The target is a LexA repressor DNA-binding domain-containing protein from Streptomyces.

Target sequence: MNEVPTERQVQILRAIRSWIAEHGEGPSLRQIGDLVGLSSTASVAYQLARMEELGMISRSARRWHSVRLGG

Starting nanobody, numbered sequentially along its chain: QVQLVESGGGSVQAGGSLRLSCAASGNTSRVFQMGWFRQGPGKEREGVASILRLIDSTYYTDSVKGRFTISQDNAKNTIYLQMNSLKPEDTAMYFCAGARGIIFGVLSPEDIDYWGRGTQVTVSS

Predicted starting complex, target first:
């Protein structure tokens, strides 16, 4: 019924949060893969698609690609 | 359906402290971000603090940094706002808010799927 976020998906969230805090912008698929140990960008894209299905992210709104600090 | 219920508002003199609570109930499994907004008289509702619940990441608007602390107790589906060193400018109706999507920052009203009814905070000089 309802799918819970996986440990891999939580790791991806932490990587994105840390990258944004350090660089002021969202990481690329390859950068995410390097941070969480996924060897292909296809594997990262699959995980991001699953996270989008859960409602965690929206790639069409580009929120995680283009960070707005302070709201 | 998600319901958000705030508590802990009240009146306090400048320099004082208050602690707000917001209990979430209903289908909360997809409420990944929660936070606090405030609205002063004649002003627009503004984001104050937010917490990304899955990774316990917190964000604050500049005017409250160092004075306010957002936290959570996931076992109780509750978030808190510890408000220290209160100023008359903090006087507002404070709203709990929940979002299904994740925002790496302070929330805007457009991000919000669920609103509480609000609790009044009044800071007298």
């Amino acid at each position: 019924m309802n799918e819970v976020p996986t440990e891999r998906q939580v790791q991806i969230l932490r990587a994105i949060r840390s990258w944004i805090a350090e660089h002021g912008e969202g990481p690329s698929l390859r950068q995410i893969g390097d941070l969480v140990g996924l060897s292909s960008t296809a594997s990262v894209a699959y995980q991001l698609a699953r996270m989008e299905e859960l409602g965690m992210i929206s790639r069409s709104a580009r929120r995680w690609h283009s960070v707005r600090l302070g709201g | 359906q998600v319901q958000l219920v705030e508590s802990g508002g009240g009146s306090v003199q400048a320099g004082g402290s208050l602690r707000l609570s917001c209990a979430a109930s209903g289908n909360t499994s997809r409420v990944f971000q929660m936070g606090w907004f405030r609205q002063g008289p004649g002003k627009e509702r503004e984001g104050v603090a937010s917490i990304l619940r899955l990774i316990d990441s917190t964000y604050y608007t500049d005017s409250v940094k160092g004075r306010f602390t957002i936290s959570q107790d996931n076992a109780k589906n509750t978030i808190y706002l510890q408000m220290n060193s209160l100023k008359p400018e903090d006087t507002a109706m404070y709203f709990c808010a929940g979002a299904r999507g994740i925002i790496f920052g302070v929330l805007s009203p457009e991000d919000i799927d669920y609103w509480g009814r609000g609790t009044q905070v009044t800071v007298s000089s």

Nothing here is measured in a lab: every structure and every effect is a computed prediction.

Does mutating the binder's phenylalanine 32 to methionine and isoleucine 55 to tryptophan strengthen or weaken the predicted complex, compared with the incumbent (the best design so far, here the starting one)?

Result: It weakens it greatly, and the starting design stays. In the incumbent, Phe32 in CDR1 rests on target Pro5, Gly55 and Met56, while Ile55 in CDR2 lies against target Leu13, Arg14 and Arg17. The variant has no reliable binding position. Losing a flat ring or crowding the target helix with tryptophan could each be responsible.

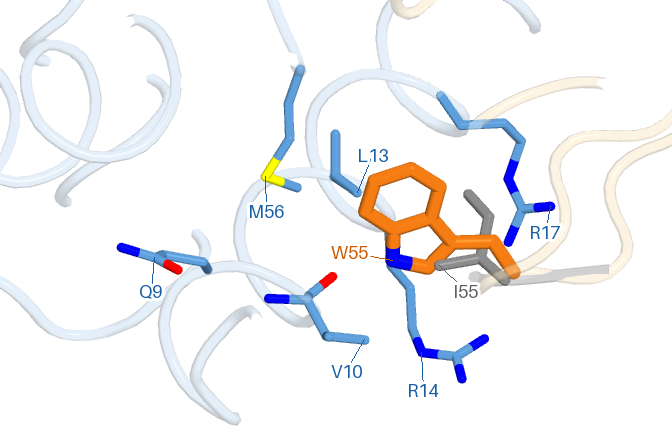
Isoleucine 55 to tryptophan, overlaid on the earlier pose near target Leu13, Arg14 and Arg17, with the old side chain gray, the new one orange and target residues blue. Only one of the repeated predictions is pictured each time, with dashes for its possible hydrogen bonds; only those that persist from model to model count as bonds in the text.

Do isoleucine 102 to tryptophan and valine 106 to serine bring about stronger predicted binding than the incumbent's?

Result: No, modelled binding weakens sharply, and both are dropped. In CDR3, Ile102 packs against target Leu13 and Met56 and forms a backbone-to-backbone hydrogen bond with Met56, whereas Val106 only grazes target Gly70 and Gly71. The variant's placement is uncertain. A bulky indole may hold the two backbones apart.

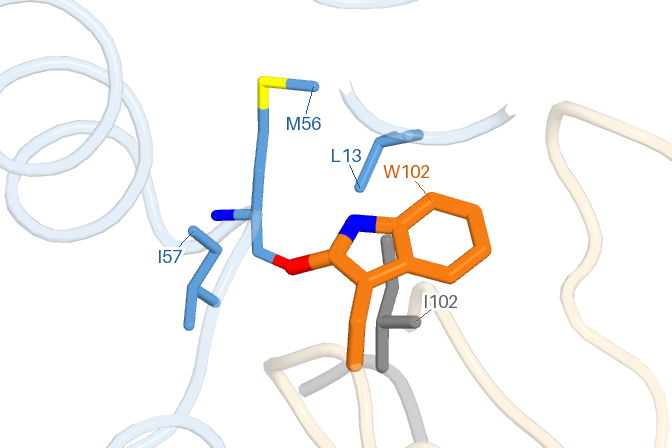
Isoleucine 102 to tryptophan, with target Leu13, Met56 and Ile57.

With phenylalanine 104 to tyrosine and valine 106 to asparagine, is the binder expected to hold the target more tightly or more loosely than the incumbent?

Result: Far more loosely in the prediction, so the incumbent stands. Phe104 in CDR3 sits against target Ile16, Arg17 and Ile20, and the variant finds no dependable pose. Tyrosine adds only a hydroxyl, but burying one among hydrocarbon side chains can be costly.

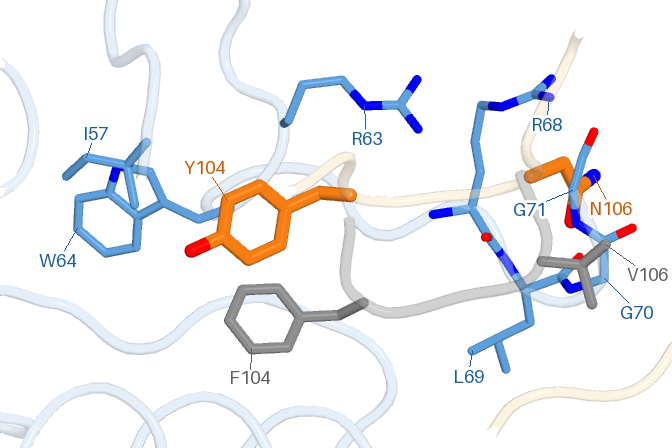
Phenylalanine 104 to tyrosine and valine 106 to asparagine, overlaid on the earlier pose, with target Arg63, Trp64, Gly70 and Gly71.

Do serine 57 to tryptophan and phenylalanine 104 to methionine strengthen or weaken the modelled complex?

Result: They weaken it severely, and neither is kept. Ser57 in CDR2 hydrogen-bonds to target Arg17, which Phe104 also touches, so both mutations disturb that arginine's surroundings. No clear binding arrangement emerges. Tryptophan may be too large, and flexible methionine may replace a rigid ring poorly.

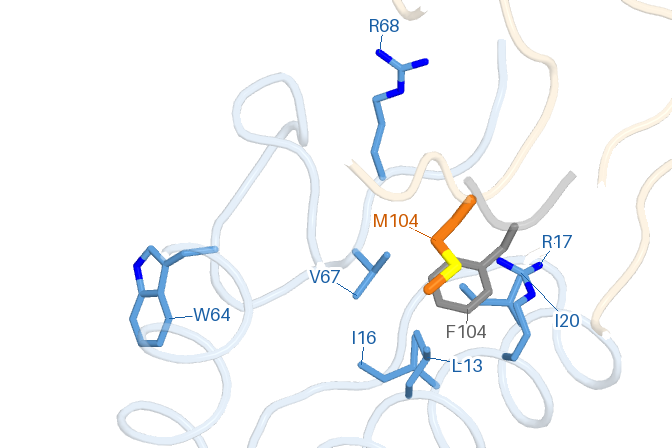
Phenylalanine 104 to methionine, with target Ile16, Arg17 and Ile20.

Does combining phenylalanine 32 to asparagine with leucine 54 to methionine give stronger predicted binding than the incumbent's?

Result: No, computed binding is much weaker, and the pair is discarded. The binder's Leu54, in CDR2, contacts target Pro5 and Leu13, sharing the proline with Phe32. The variant cannot be placed with confidence. Polar asparagine probably covers this nonpolar patch badly, though methionine may contribute too.

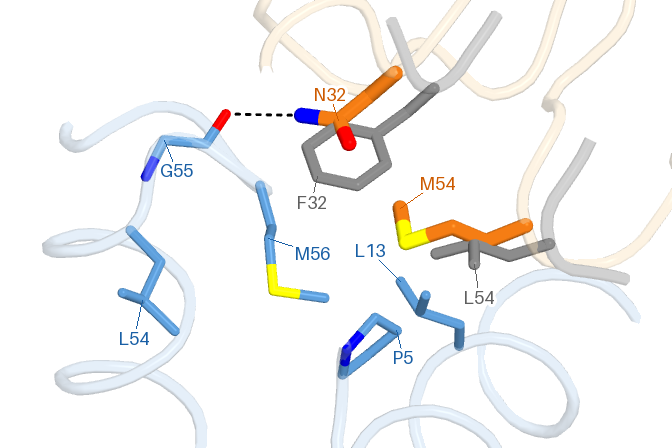
Leucine 54 to methionine and phenylalanine 32 to asparagine, with target Pro5, Leu13 and Met56.

Would a design carrying arginine 30 to glycine and leucine 54 to threonine be predicted to bind more tightly or more loosely than the incumbent?

Result: Much more loosely, as modelled, so nothing carries forward. The binder's Arg30, in CDR1, leans on the target's Leu54. Glycine removes that side chain, while threonine offers target Pro5 and Leu13 a shorter, more polar partner. Lost packing at either site could explain why the variant has no settled pose.

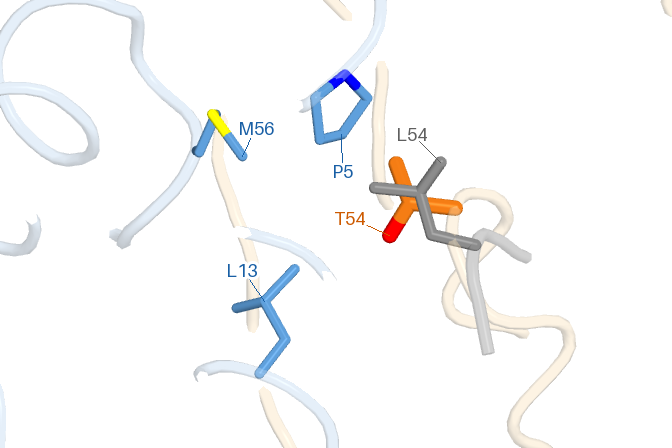
Leucine 54 to threonine, with target Pro5, Leu13 and Met56.

Do arginine 100 to serine and valine 106 to asparagine strengthen or weaken the predicted complex?

Result: They do neither, and the incumbent stays. In CDR3, Arg100 brushes target Gly55 and Met56, and serine still brushes Gly55. Asn106 loses valine's faint contact with the target's C-terminal glycines. Both positions seem peripheral. Since Asn106 is tolerated here, Tyr104 probably caused the loss when those two were paired.

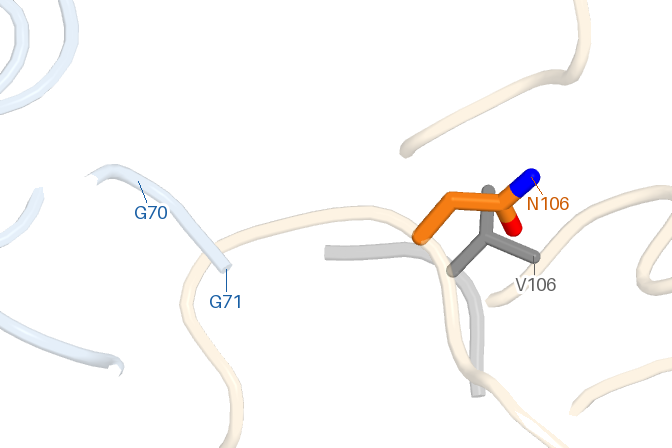
Valine 106 to asparagine, with target Gly70 and Gly71.

Do serine 29 to phenylalanine and isoleucine 103 to proline bring about stronger modelled binding than the incumbent's?

Result: No, predicted binding falls steeply, and both are left behind. Ser29 in CDR1 just reaches target Asn2, and Ile103 in CDR3 makes no lasting contact, yet the variant's position becomes unreliable. The contacts do not explain this. Proline might distort the backbone between the binder's Ile102 and Phe104.

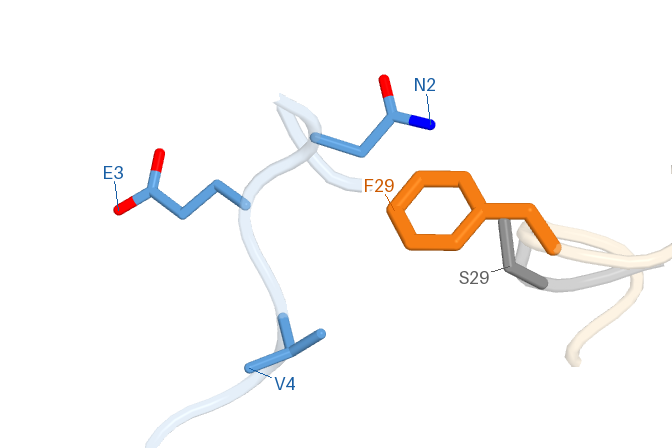
Serine 29 to phenylalanine, with target Asn2, Glu3 and Val4.

With isoleucine 103 to proline and serine 108 to arginine, should we expect tighter or looser binding than the incumbent's?

Result: Looser in the prediction, so the incumbent remains. Ser108 in CDR3 lightly touches target Arg68, which another arginine could repel. Again no trustworthy pose appears. Proline 103 is common to this design and the previous one, making it a suspect, although it is never tested alone.

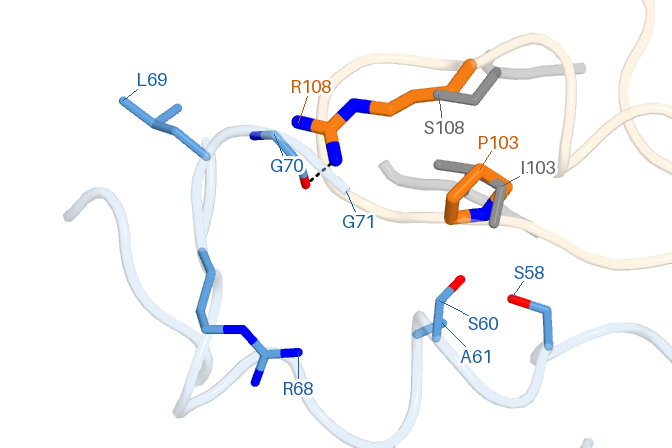
Isoleucine 103 to proline and serine 108 to arginine, with target Ser60, Ala61 and Arg68.

Do serine 57 to alanine and isoleucine 103 to valine strengthen or weaken the computed complex?

Result: They strengthen it, and this design becomes the incumbent. Ala57 packs against target Arg17 where serine made a hydrogen bond, and Val103 gains a faint contact with target Arg62. The hydrogen bond appears dispensable, perhaps because arginine's long side chain also accepts a small nonpolar neighbour. The credit cannot be divided between the mutations.

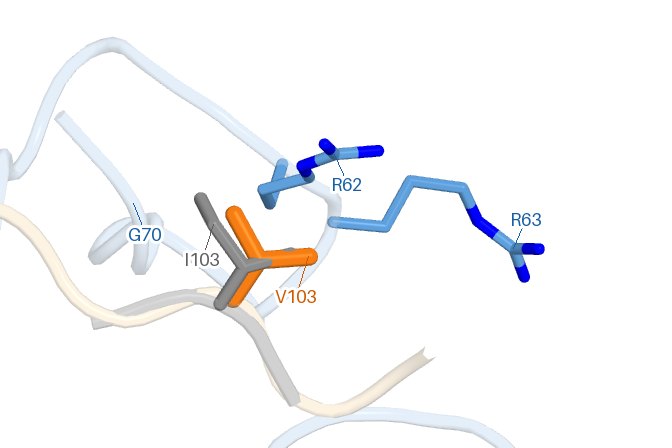
Isoleucine 103 to valine, with target Arg62, Arg63 and Gly70.

Do leucine 54 to tryptophan and phenylalanine 104 to isoleucine give stronger predicted binding than the new incumbent's?

Result: No, modelled binding is far weaker, and neither is adopted. The variant lacks a convincing pose. Tryptophan may overfill the space by target Pro5 and Leu13, while isoleucine may not span target Ile16, Arg17 and Ile20 as the ring does. Staying hydrophobic is apparently not enough.

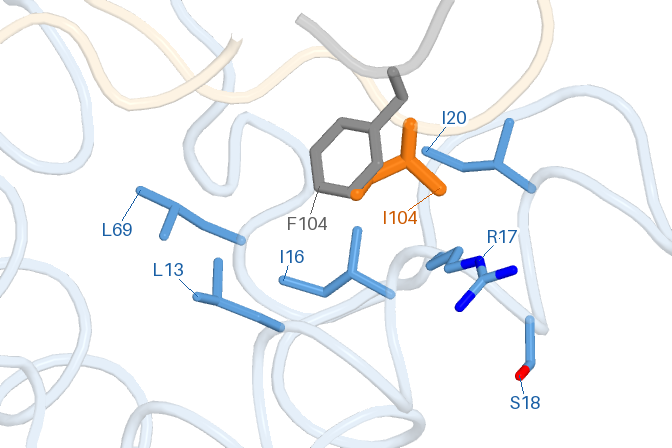
Phenylalanine 104 to isoleucine, with target Ile16, Arg17 and Ile20.

Is a binder with phenylalanine 32 to serine and leucine 54 to methionine predicted to bind more tightly or more loosely than the incumbent?

Result: Far more loosely, by the prediction, and the incumbent holds. The variant's placement is unresolved. Small, polar serine would leave target Gly55 and Met56 less covered, echoing asparagine at this position. Both designs also carry Met54, however, so the cause remains open.

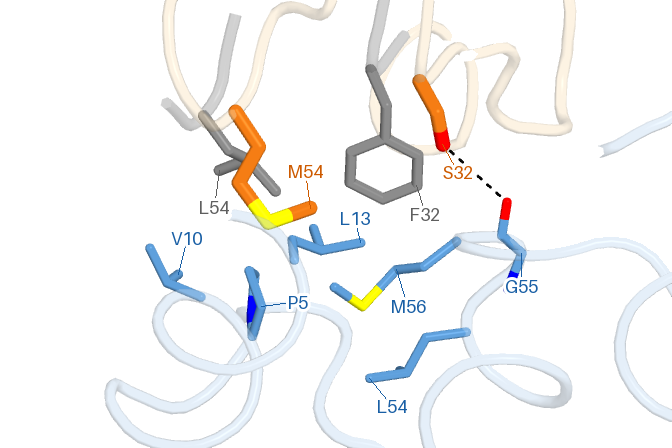
Leucine 54 to methionine and phenylalanine 32 to serine, with target Pro5, Leu13, Gly55 and Met56.

Do tyrosine 59 to arginine and phenylalanine 104 to aspartate strengthen or weaken the predicted complex?

Result: They weaken it greatly and are set aside. Tyr59 in CDR2 skims target Arg17, so arginine there brings like charges together. Aspartate could in principle pair with Arg17, but it puts a charge beside target Ile16 and Ile20, which probably costs more. No stable placement is found.

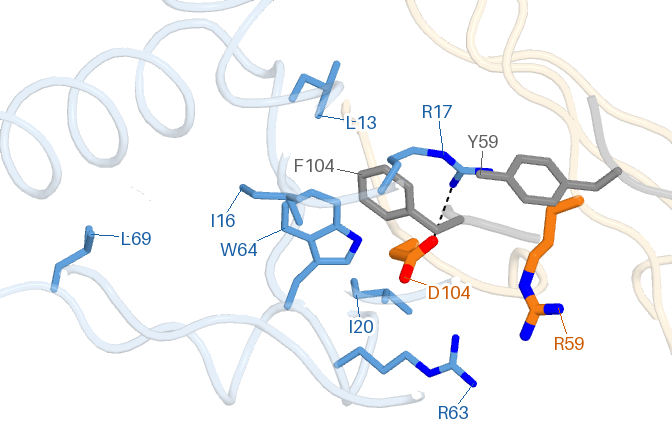
Phenylalanine 104 to aspartate and tyrosine 59 to arginine, with target Ile16, Arg17 and Ile20.

Do leucine 52 to isoleucine and leucine 107 to proline bring about stronger computed binding than the incumbent's?

Result: Yes, predicted binding is stronger, and both join the incumbent. Neither position 52 in CDR2 nor 107 in CDR3 touches the target consistently, before or after, so contacts offer no explanation. Branched isoleucine and cyclic proline both restrict the backbone and may steady the loops.

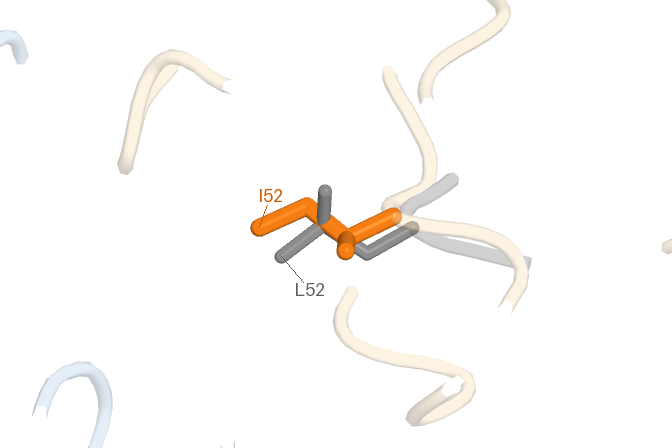
Leucine 52 to isoleucine, with no target residue near enough to be drawn.

Would glycine 101 to alanine and glycine 105 to threonine be expected to make binding tighter or looser than the incumbent's?

Result: Tighter, as modelled, and both are carried forward. Ala101 keeps glycine's light contact with target Gly55 and Met56, and position 105 still has no regular target partner. With contacts unchanged, one possibility is that replacing flexible glycines helps CDR3 hold Ile102 and Phe104 in place.

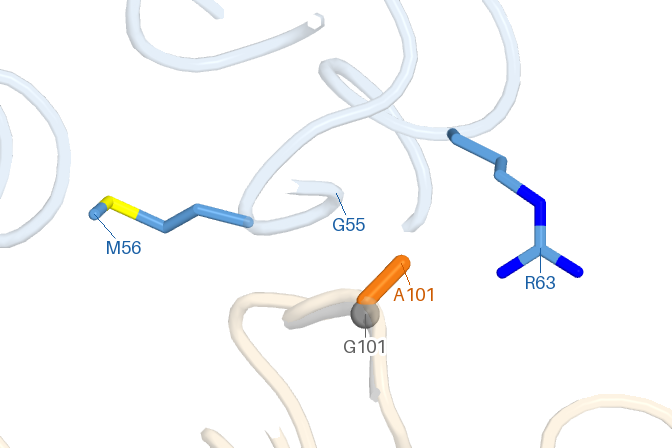
Glycine 101 to alanine, with target Gly55, Met56 and Arg63.

Do isoleucine 55 to aspartate and phenylalanine 104 to tryptophan strengthen or weaken the modelled complex?

Result: They weaken it sharply, and the incumbent is unchanged. The variant has no well-defined pose. Aspartate would sit near target Arg14 and Arg17 but give up isoleucine's nonpolar packing on them and on target Leu13. Tryptophan, though aromatic, may not fit phenylalanine's site.

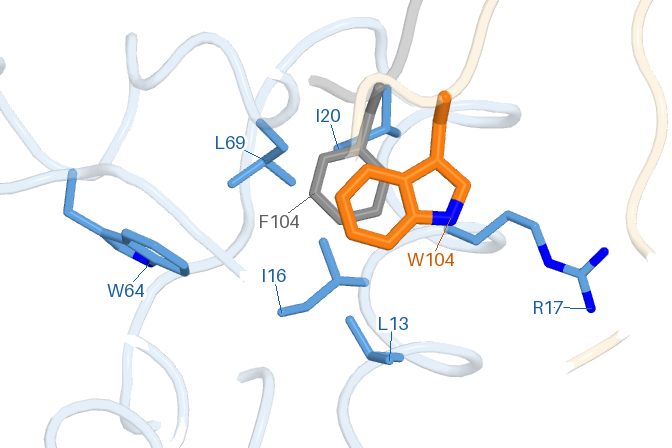
Phenylalanine 104 to tryptophan, with target Ile16, Arg17 and Ile20.

The best design overall carries Ile52, Ala57, Ala101, Val103, Thr105 and Pro107. It is predicted to bind far better than the start, with a confidently modelled interface.

Final sequence: QVQLVESGGGSVQAGGSLRLSCAASGNTSRVFQMGWFRQGPGKEREGVASIIRLIDATYYTDSVKGRFTISQDNAKNTIYLQMNSLKPEDTAMYFCAGARAIVFTVPSPEDIDYWGRGTQVTVSS

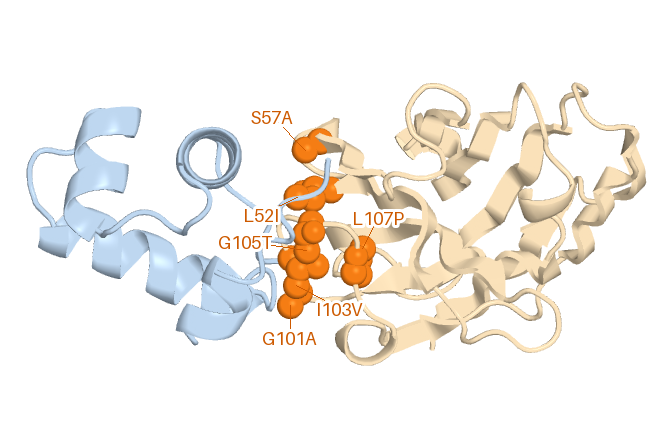
The whole final complex, with the target pale blue, the binder pale orange and the side chains that differ from the start as orange spheres.

The predictions favor a binder that covers this target with closely fitted nonpolar side chains. In CDR3, that means isoleucine at 102, on target Leu13 and Met56 with its backbone hydrogen bond intact, and phenylalanine at 104, on target Ile16, Arg17 and Ile20. In CDR2, it means leucine at 54, on target Pro5, Leu13 and Met56, isoleucine at 55, along target Leu13, Arg14 and Arg17, and a small alanine at 57 against Arg17. In CDR1, Phe32 covers target Gly55 and Met56, and Arg30 rests on target Leu54. The binder's unmutated Asp111 also forms a salt bridge with target Arg63 in the final model.

The predictions argue against replacing binder residues 32, 54, 55, 102 or 104, even with similar side chains, and against tryptophan at 57 or proline at 103, although each was tested only as half of a pair. They favor modest changes around the main contacts, especially ones that may stiffen the loops.